How can an antibody hold a small protein whose surface mixes oily side chains with charged ones, on both strands and loops? Burying a nonpolar group is generally favorable, but a polar group stripped of its water needs a new partner. That was the problem posed by cysteine-rich DPF motif domain-containing protein 1 from Schistosoma.

The target sequence, possibly one domain of the protein: MSSEIQNELFHCSVCDLKIRYDYKGDKPPFFKKDIKLLESVYCIRDPFADDNLGGIILGGDCSVCRRSVCISQDCSTYNMKRYCICCAKNEHGSS

The starting antibody Fv: VH: QVQLVQSGAEVKKPGSSVKVSCKASGGTFRFYSFSWVRQAPGQGLEYLGEVLSLFGLTNYNKKFKGRVTITADKSTSTAYMELSSLRSEDTAVYYCARGDFGSYSFYPDQDYWGQGTMVTVSS VL: DVVMTQSPLSLPVTLGQPASISCRSSQSLDKDYIDGYRNWFQQRPGQSPRRLIYKVSELDSGVPDRFSGSGSGTDFTLKISRVEAEDVGVYYCMQRSRSQPTFGQGTKLEIK

Predicted structure:
Amino acid sequence: MSSEIQNELFHCSVCDLKIRYDYKGDKPPFFKKDIKLLESVYCIRDPFADDNLGGIILGGDCSVCRRSVCISQDCSTYNMKRYCICCAKNEHGSS
Amino acid sequence: QVQLVQSGAEVKKPGSSVKVSCKASGGTFRFYSFSWVRQAPGQGLEYLGEVLSLFGLTNYNKKFKGRVTITADKSTSTAYMELSSLRSEDTAVYYCARGDFGSYSFYPDQDYWGQGTMVTVSS
Amino acid sequence: DVVMTQSPLSLPVTLGQPASISCRSSQSLDKDYIDGYRNWFQQRPGQSPRRLIYKVSELDSGVPDRFSGSGSGTDFTLKISRVEAEDVGVYYCMQRSRSQPTFGQGTKLEIK
Repeated sequence: MSSEIQNELFHCSVCDLKIRYDYKGDKPPFFKKDIKLLESVYCIRDPFADDNLGGIILGGDCSVCRRSVCISQDCSTYNMKRYCICCAKNEHGSS
Repeated sequence: QVQLVQSGAEVKKPGSSVKVSCKASGGTFRFYSFSWVRQAPGQGLEYLGEVLSLFGLTNYNKKFKGRVTITADKSTSTAYMELSSLRSEDTAVYYCARGDFGSYSFYPDQDYWGQGTMVTVSS
Repeated sequence: DVVMTQSPLSLPVTLGQPASISCRSSQSLDKDYIDGYRNWFQQRPGQSPRRLIYKVSELDSGVPDRFSGSGSGTDFTLKISRVEAEDVGVYYCMQRSRSQPTFGQGTKLEIK
């Protein structure tokens, strides 16, 4: 009864990281500034914020294959758009 | 199996510094928060601070007035806690822990603690 | 800072009987956190602490279901429905309402 844990789960397709997230989208309500991001991200509230404002970006969806990937340099690159490491290598060869 | 192994016991003089290490194995280091908690002899638990290793984000107990520095080294899967300007009141067992001390931990179904490091400050 | 006050500080219990440990915070904690704002830890003699309960009432993996947590506002409770010999140790509540996690002073549970 007590706990159906709210499980909005982010999963990195490269490193298999699995972590709860608070928001997915391009306008996180808990960022300190009211900004629209260039693309949708998975994010959490800053757990250390005294004013309960602020956020941390976990990752996003690859712009090519659409699989979710974390911000680690081993898993994805960001250049205006996020690419998983596999698709980033293919962009080198296809351009 | 996740395991946290801490560096060995230290005997220090007042005014010096100590740096305790905490090596994580059996899991992904860079996606977790690593916390430091101490326990003076016969006393309860006291939070020192933590680091979210992926983001380099740190939090410190203000009681220590900047005497604590906590870092993480992804390449060696090791977290560190340095306490400076040691006083006799800093004599305690220092624990590292990977878990849900207010972190956004990965499926928080279990925590893991190091074995503790005794730091003795005496003249 | 949020002060956590445990009661009792010493808890002798007959084997097989229930036990209850209370923790009171100096401020209400209901709206400050998603995860981990109210945890319970067990420290057996000579061992490192172990988390038993997180998010007020969620059991950690491998924790027997004779342990339970409940509460809201300023008042939180850890219960053991039937105390076993392995339950001897010191129990701590902890909160994290924002940036400053704090622990209760501990409750020593002993078999009498």

All structures and binding outcomes here were computed predictions, not measurements. Binder residues are labeled VH or VL and numbered sequentially along each chain; unlabeled residues belong to the target.

Round 1 changed VH Tyr104 to Phe in CDR-H3, and predicted binding was essentially unaffected. The edit removed a hydroxyl and kept the ring. Neither version could be placed reliably on the target, so there were no contacts to compare, and the starting design stayed.

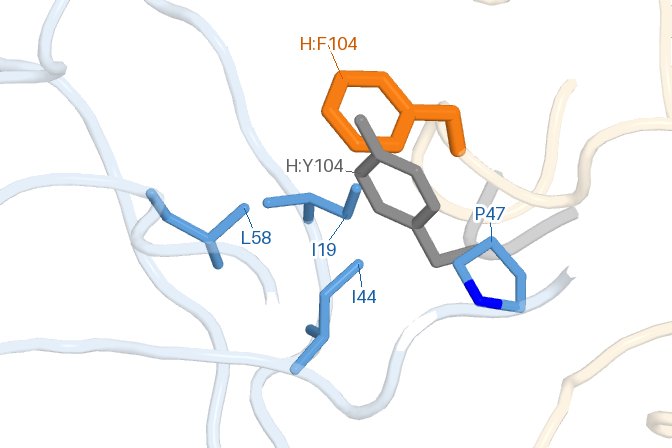
VH Tyr104 to Phe, with the old side chain gray, the new one orange, and target Ile19, Ile44, Pro47 and Leu58 blue. Here and below, any dashes link polar atoms that lie close in one sampled model; some don't hold up in repeat predictions, and the text doesn't count them.

What VL Tyr54 to Lys produced in round 2 was much the same predicted binding. An aromatic ring in the framework gave way to a positive charge that found no consistent partner on the target. The edit was not kept.

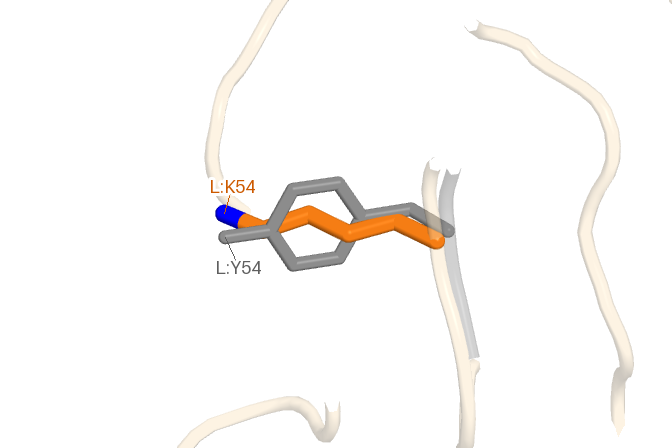
VL Tyr54 to Lys, with the old binder overlaid on the new pose and no target residue near enough to draw.

Round 3, VH Arg30 to Thr in CDR-H1 with VH Phe106 to Asp in CDR-H3, left modelled binding about as it was. The pair made the binder more negative, but it still had no well-defined position on the target, and the starting design remained.

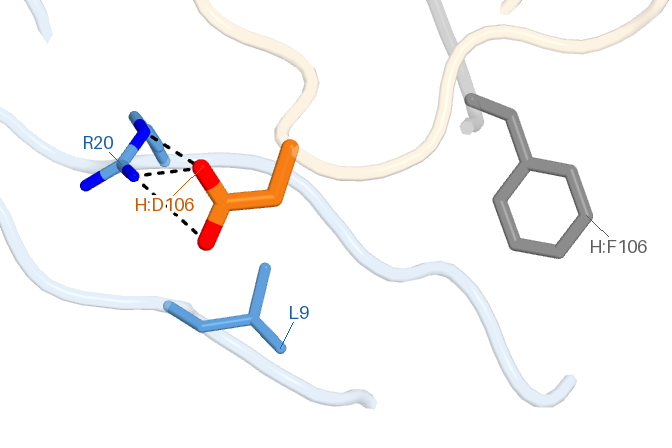
VH Phe106 to Asp near target Leu9 and Arg20, with the old binder overlaid on the new pose.

With VH Arg30 to Ser and VL Arg96 to Ser, in round 4, the binder was predicted to bind far more avidly. It now adopted a well-defined pose, although neither serine, in CDR-H1 or CDR-L3, touched the target consistently. Removing bulky positive side chains may have let other residues settle into place, but neither edit could be credited alone. Both were carried forward.

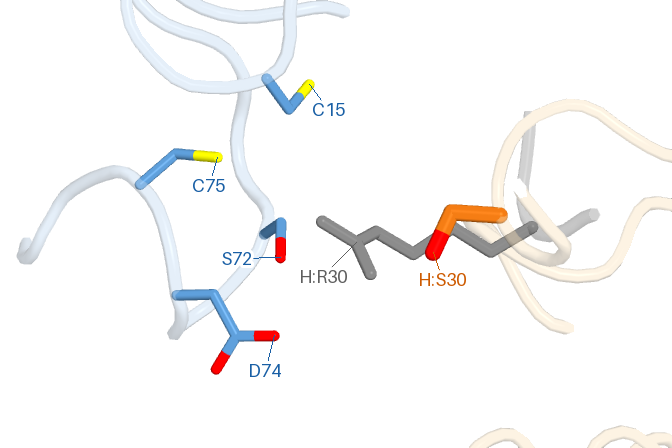
VH Arg30 to Ser, with target Cys15, Ser72, Asp74 and Cys75.

In round 5, the binder bearing VH Phe55 to Met and VL Arg98 to Ala was predicted to engage the target far less tightly than the best design so far. VH Phe55, in CDR-H2, had nestled against Ile56, Leu58 and Ile71, while VL Arg98, in CDR-L3, had leaned on Pro47. The variant had no reliable pose. A flexible methionine may have covered the nonpolar patch less well than a ring, but either edit could have caused the loss.

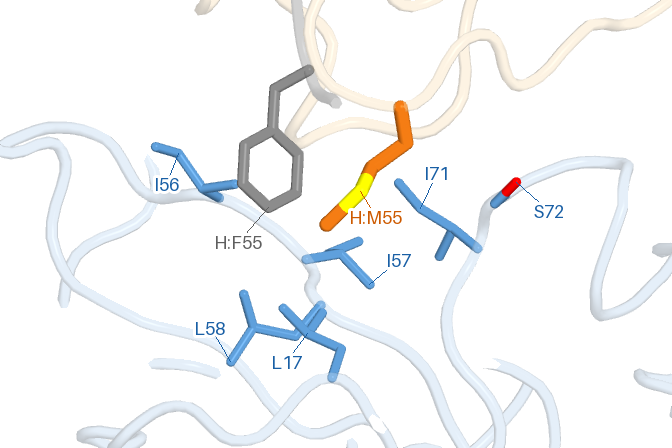
VH Phe55 to Met, with target Leu17, Ile56, Leu58 and Ile71.

As for VL Arg98 to Lys, in round 6, predicted binding suffered. The pose shifted, and where arginine had rested against Pro47, lysine only grazed Asp50. Since both are positive, charge alone apparently did not suffice; arginine's reach or its flat guanidinium group probably mattered.

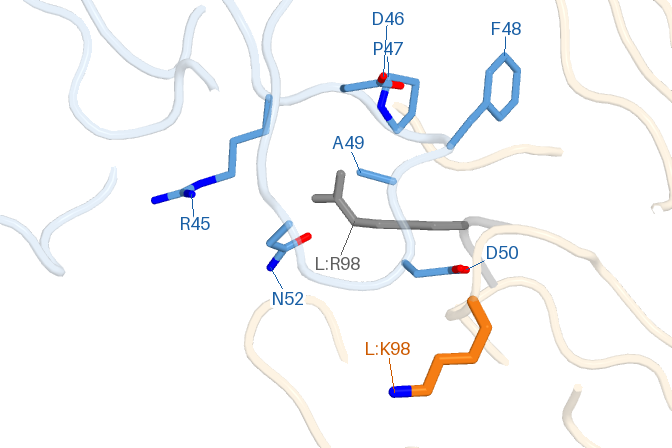
VL Arg98 to Lys, with target Pro47, Phe48, Asp50 and Asn52.

What VL Arg98 to Val produced in round 7 was far weaker computed binding. The variant could not be placed with confidence. A short, branched side chain presumably could not reach the loop around Pro47 as arginine had, and it lacked even lysine's charge. Arginine stayed.

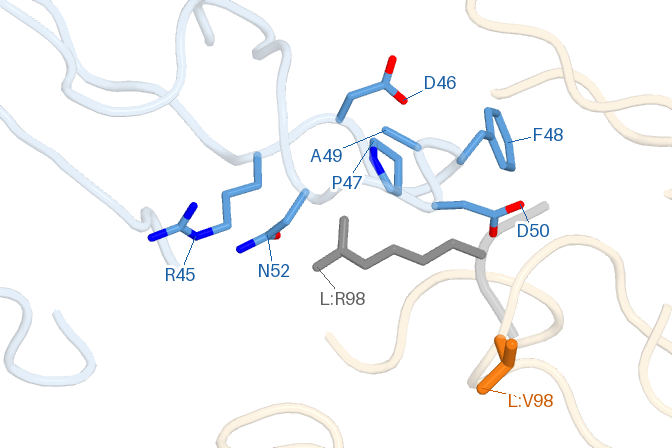
VL Arg98 to Val, overlaid on the earlier pose beside target Pro47, Phe48, Asp50 and Asn52.

Round 8, VH Gly102 to Ser with VH Tyr107 to Phe, both in CDR-H3, left predicted binding roughly unchanged. The glycine had formed a backbone-to-backbone hydrogen bond with Lys18, whereas serine merely brushed Leu17, Lys18 and Ile19. The tyrosine had lain against Pro47, whereas phenylalanine made no lasting contact. The contacts did not explain why these losses cost so little, and neither edit was kept.

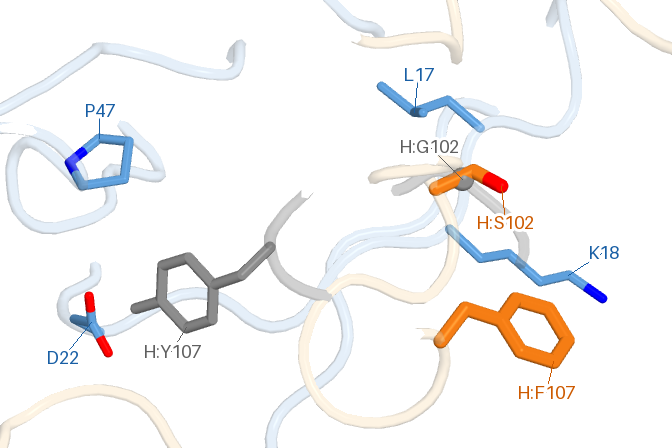
VH Gly102 to Ser and VH Tyr107 to Phe, with target Leu17, Lys18, Asp22 and Pro47.

With VH Ser103 to Tyr, in round 9, the binder was expected to bind more avidly. Serine had scarcely reached Lys18; tyrosine hydrogen-bonded to Arg20 through its own backbone. Next door, VH Tyr104 gained a backbone-to-backbone hydrogen bond with Arg20, along with packing and a hydrogen bond at Asp22. Strands can offer backbone groups for such pairing, and the larger residue may have helped align CDR-H3 with this one. The edit was carried forward.

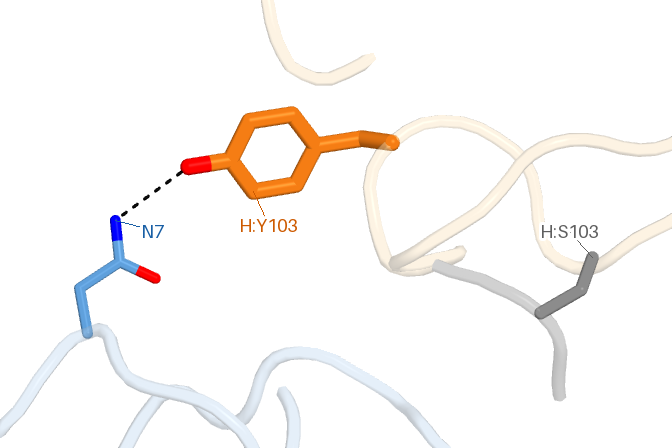
VH Ser103 to Tyr near target Asn7, with the old binder overlaid on the new pose.

In round 10, the binder bearing VH Asn59 to Trp was modelled as engaging far less tightly than the best design so far. The asparagine, in CDR-H2, had sat against Phe48, and with tryptophan no dependable pose emerged. An aromatic neighbor might seem to suit phenylalanine, but the indole was probably too large for the space.

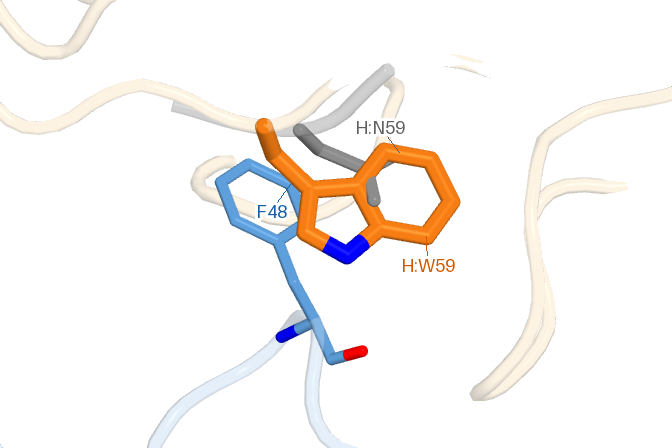
VH Asn59 to Trp, overlaid on the earlier pose beside target Phe48.

When round 11 changed VH Phe101 to Val, predicted binding suffered greatly. This CDR-H3 ring had pressed against Ile19, and without it the binder's placement became uncertain. Valine is also hydrophobic, which suggested that the contact needed size and shape as well as a nonpolar surface.

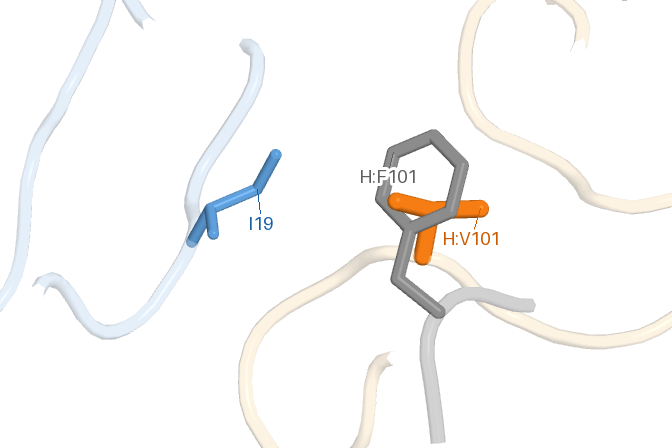
VH Phe101 to Val beside target Ile19.

What VH Leu52 to Phe and VH Phe101 to Asp produced in round 12 was far weaker predicted binding. The leucine, in CDR-H2, had met Phe48, and the original phenylalanine had met Ile19; the variant had no settled pose. Crowding at the first site and a charge beside hydrocarbon at the second were both plausible, though round 11 suggested that losing the ring could have been enough.

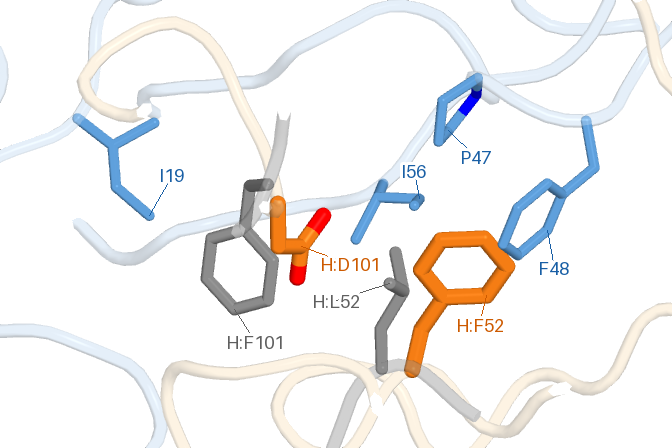
VH Leu52 to Phe and VH Phe101 to Asp, overlaid on the earlier pose with target Ile19, Pro47, Phe48 and Ile56.

Round 13, VH Leu57 to Met with VH Thr58 to Asp, both in CDR-H2, sharply weakened modelled binding. The leucine had fitted against Pro47, Phe48 and Ile56, while the threonine had lightly touched Phe48. No reliable pose remained. The cause may have been the loss of leucine's branched shape, the new charge near a nonpolar patch, or both.

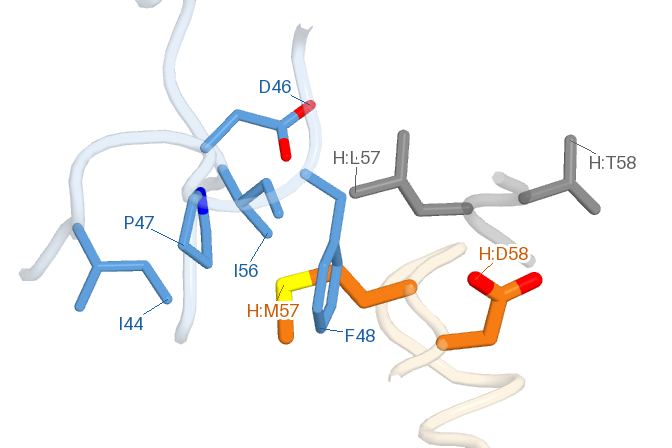
VH Leu57 to Met and VH Thr58 to Asp, with target Asp46, Pro47, Phe48 and Ile56.

With VL Arg98 to Lys and VL Pro101 to Lys, in round 14, the binder was predicted to bind less avidly. In CDR-L3, arginine's glancing contacts with Pro47, Phe48 and Asp50 gave way to lysine packing against Asp50. VL Lys101 grazed Phe48, where proline had made no regular contact, and VL Ser99 came to rest on that ring.

However, the pose shifted: VH Tyr103 and VH Tyr104 lost their backbone hydrogen bonds to Arg20, and the latter its packing there too. Local gains thus seemed to come at the expense of CDR-H3, and both edits were dropped.

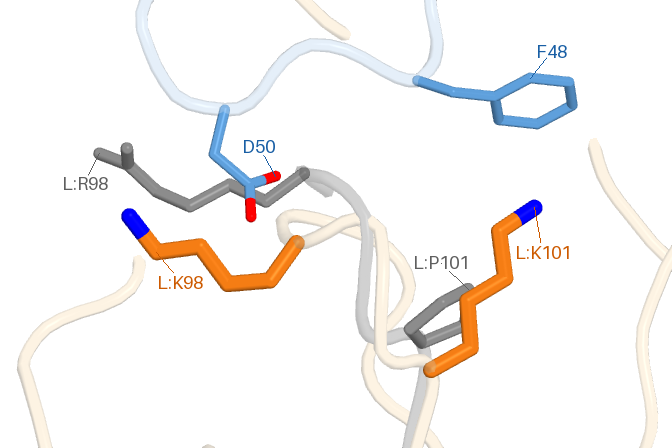
VL Arg98 to Lys and VL Pro101 to Lys, with target Phe48 and Asp50.

In round 15, the binder bearing VH Phe31 to His was predicted to engage more tightly than the best design so far. Both rings, in CDR-H1, lay against Cys15 and Leu17, while elsewhere VL Ser99 lost a backbone hydrogen bond to Asp50. The contacts therefore did not explain the gain, although a smaller, more polar ring may have suited the spot. The edit was kept.

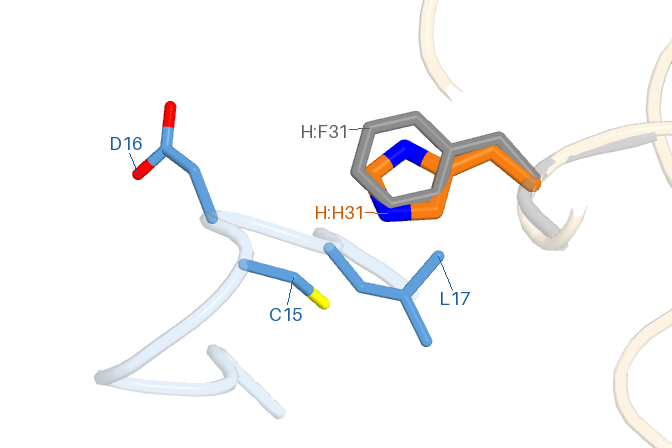
VH Phe31 to His, with target Cys15, Asp16 and Leu17.

As for VH Phe55 to Tyr with VL Arg98 to Ala, in round 16, computed binding suffered badly. VH Phe55 had still covered Ile56, Leu58 and Ile71. VL Arg98 had by then been packing against Phe48 and Ala49 and hydrogen-bonding to Asn52 and the Ala49 backbone. The variant lacked a trustworthy pose. Alanine's side chain cannot form hydrogen bonds, and a hydroxyl may have been unwelcome in the oily patch, but the two effects were not separated.

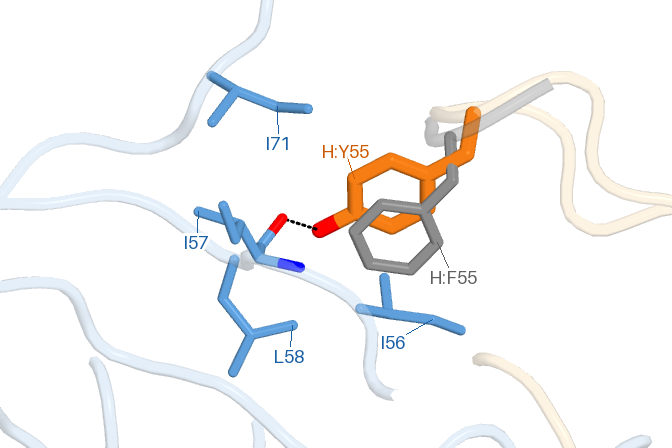
VH Phe55 to Tyr, with target Ile56, Ile57, Leu58 and Ile71.

The best design overall came from round 15 and combined VH Arg30 to Ser, VH Phe31 to His, VH Ser103 to Tyr and VL Arg96 to Ser. It had a confidently modelled interface and far better predicted binding than the start.

Its sequence: VH: QVQLVQSGAEVKKPGSSVKVSCKASGGTFSHYSFSWVRQAPGQGLEYLGEVLSLFGLTNYNKKFKGRVTITADKSTSTAYMELSSLRSEDTAVYYCARGDFGYYSFYPDQDYWGQGTMVTVSS VL: DVVMTQSPLSLPVTLGQPASISCRSSQSLDKDYIDGYRNWFQQRPGQSPRRLIYKVSELDSGVPDRFSGSGSGTDFTLKISRVEAEDVGVYYCMQSSRSQPTFGQGTKLEIK

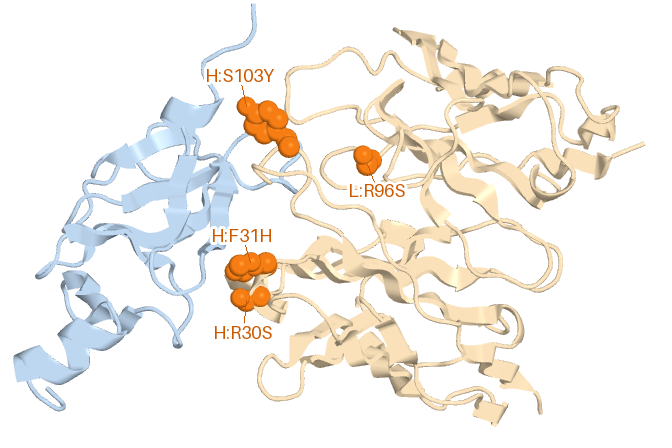
The whole final complex, with the target pale blue, the binder pale orange and the side chains that differ from the start as orange spheres.

For this target, the predictions favored closely fitted nonpolar contacts: VH Phe55 against Ile56, Leu58 and Ile71, leucines at VH 52 and 57 around Phe48, and a large ring at VH 101 against Ile19. They favored CDR-H3 backbone pairing, with VH Tyr103 and VH Tyr104 bonded to Arg20 and VH Phe106 to Lys18. Arginine at VL 98 suited the loop from Phe48 to Asn52, histidine outdid phenylalanine at VH 31, and serines at VH 30 and VL 96 were jointly preferred to arginines. Framework VH Lys74, never edited, added a salt bridge to Asp74.

The predictions disfavored bulk at VH 59, a smaller side chain at VH 101 and every tested replacement of VL Arg98, even lysine. Acidic residues beside the nonpolar contacts also looked risky, though they were tried only alongside other edits.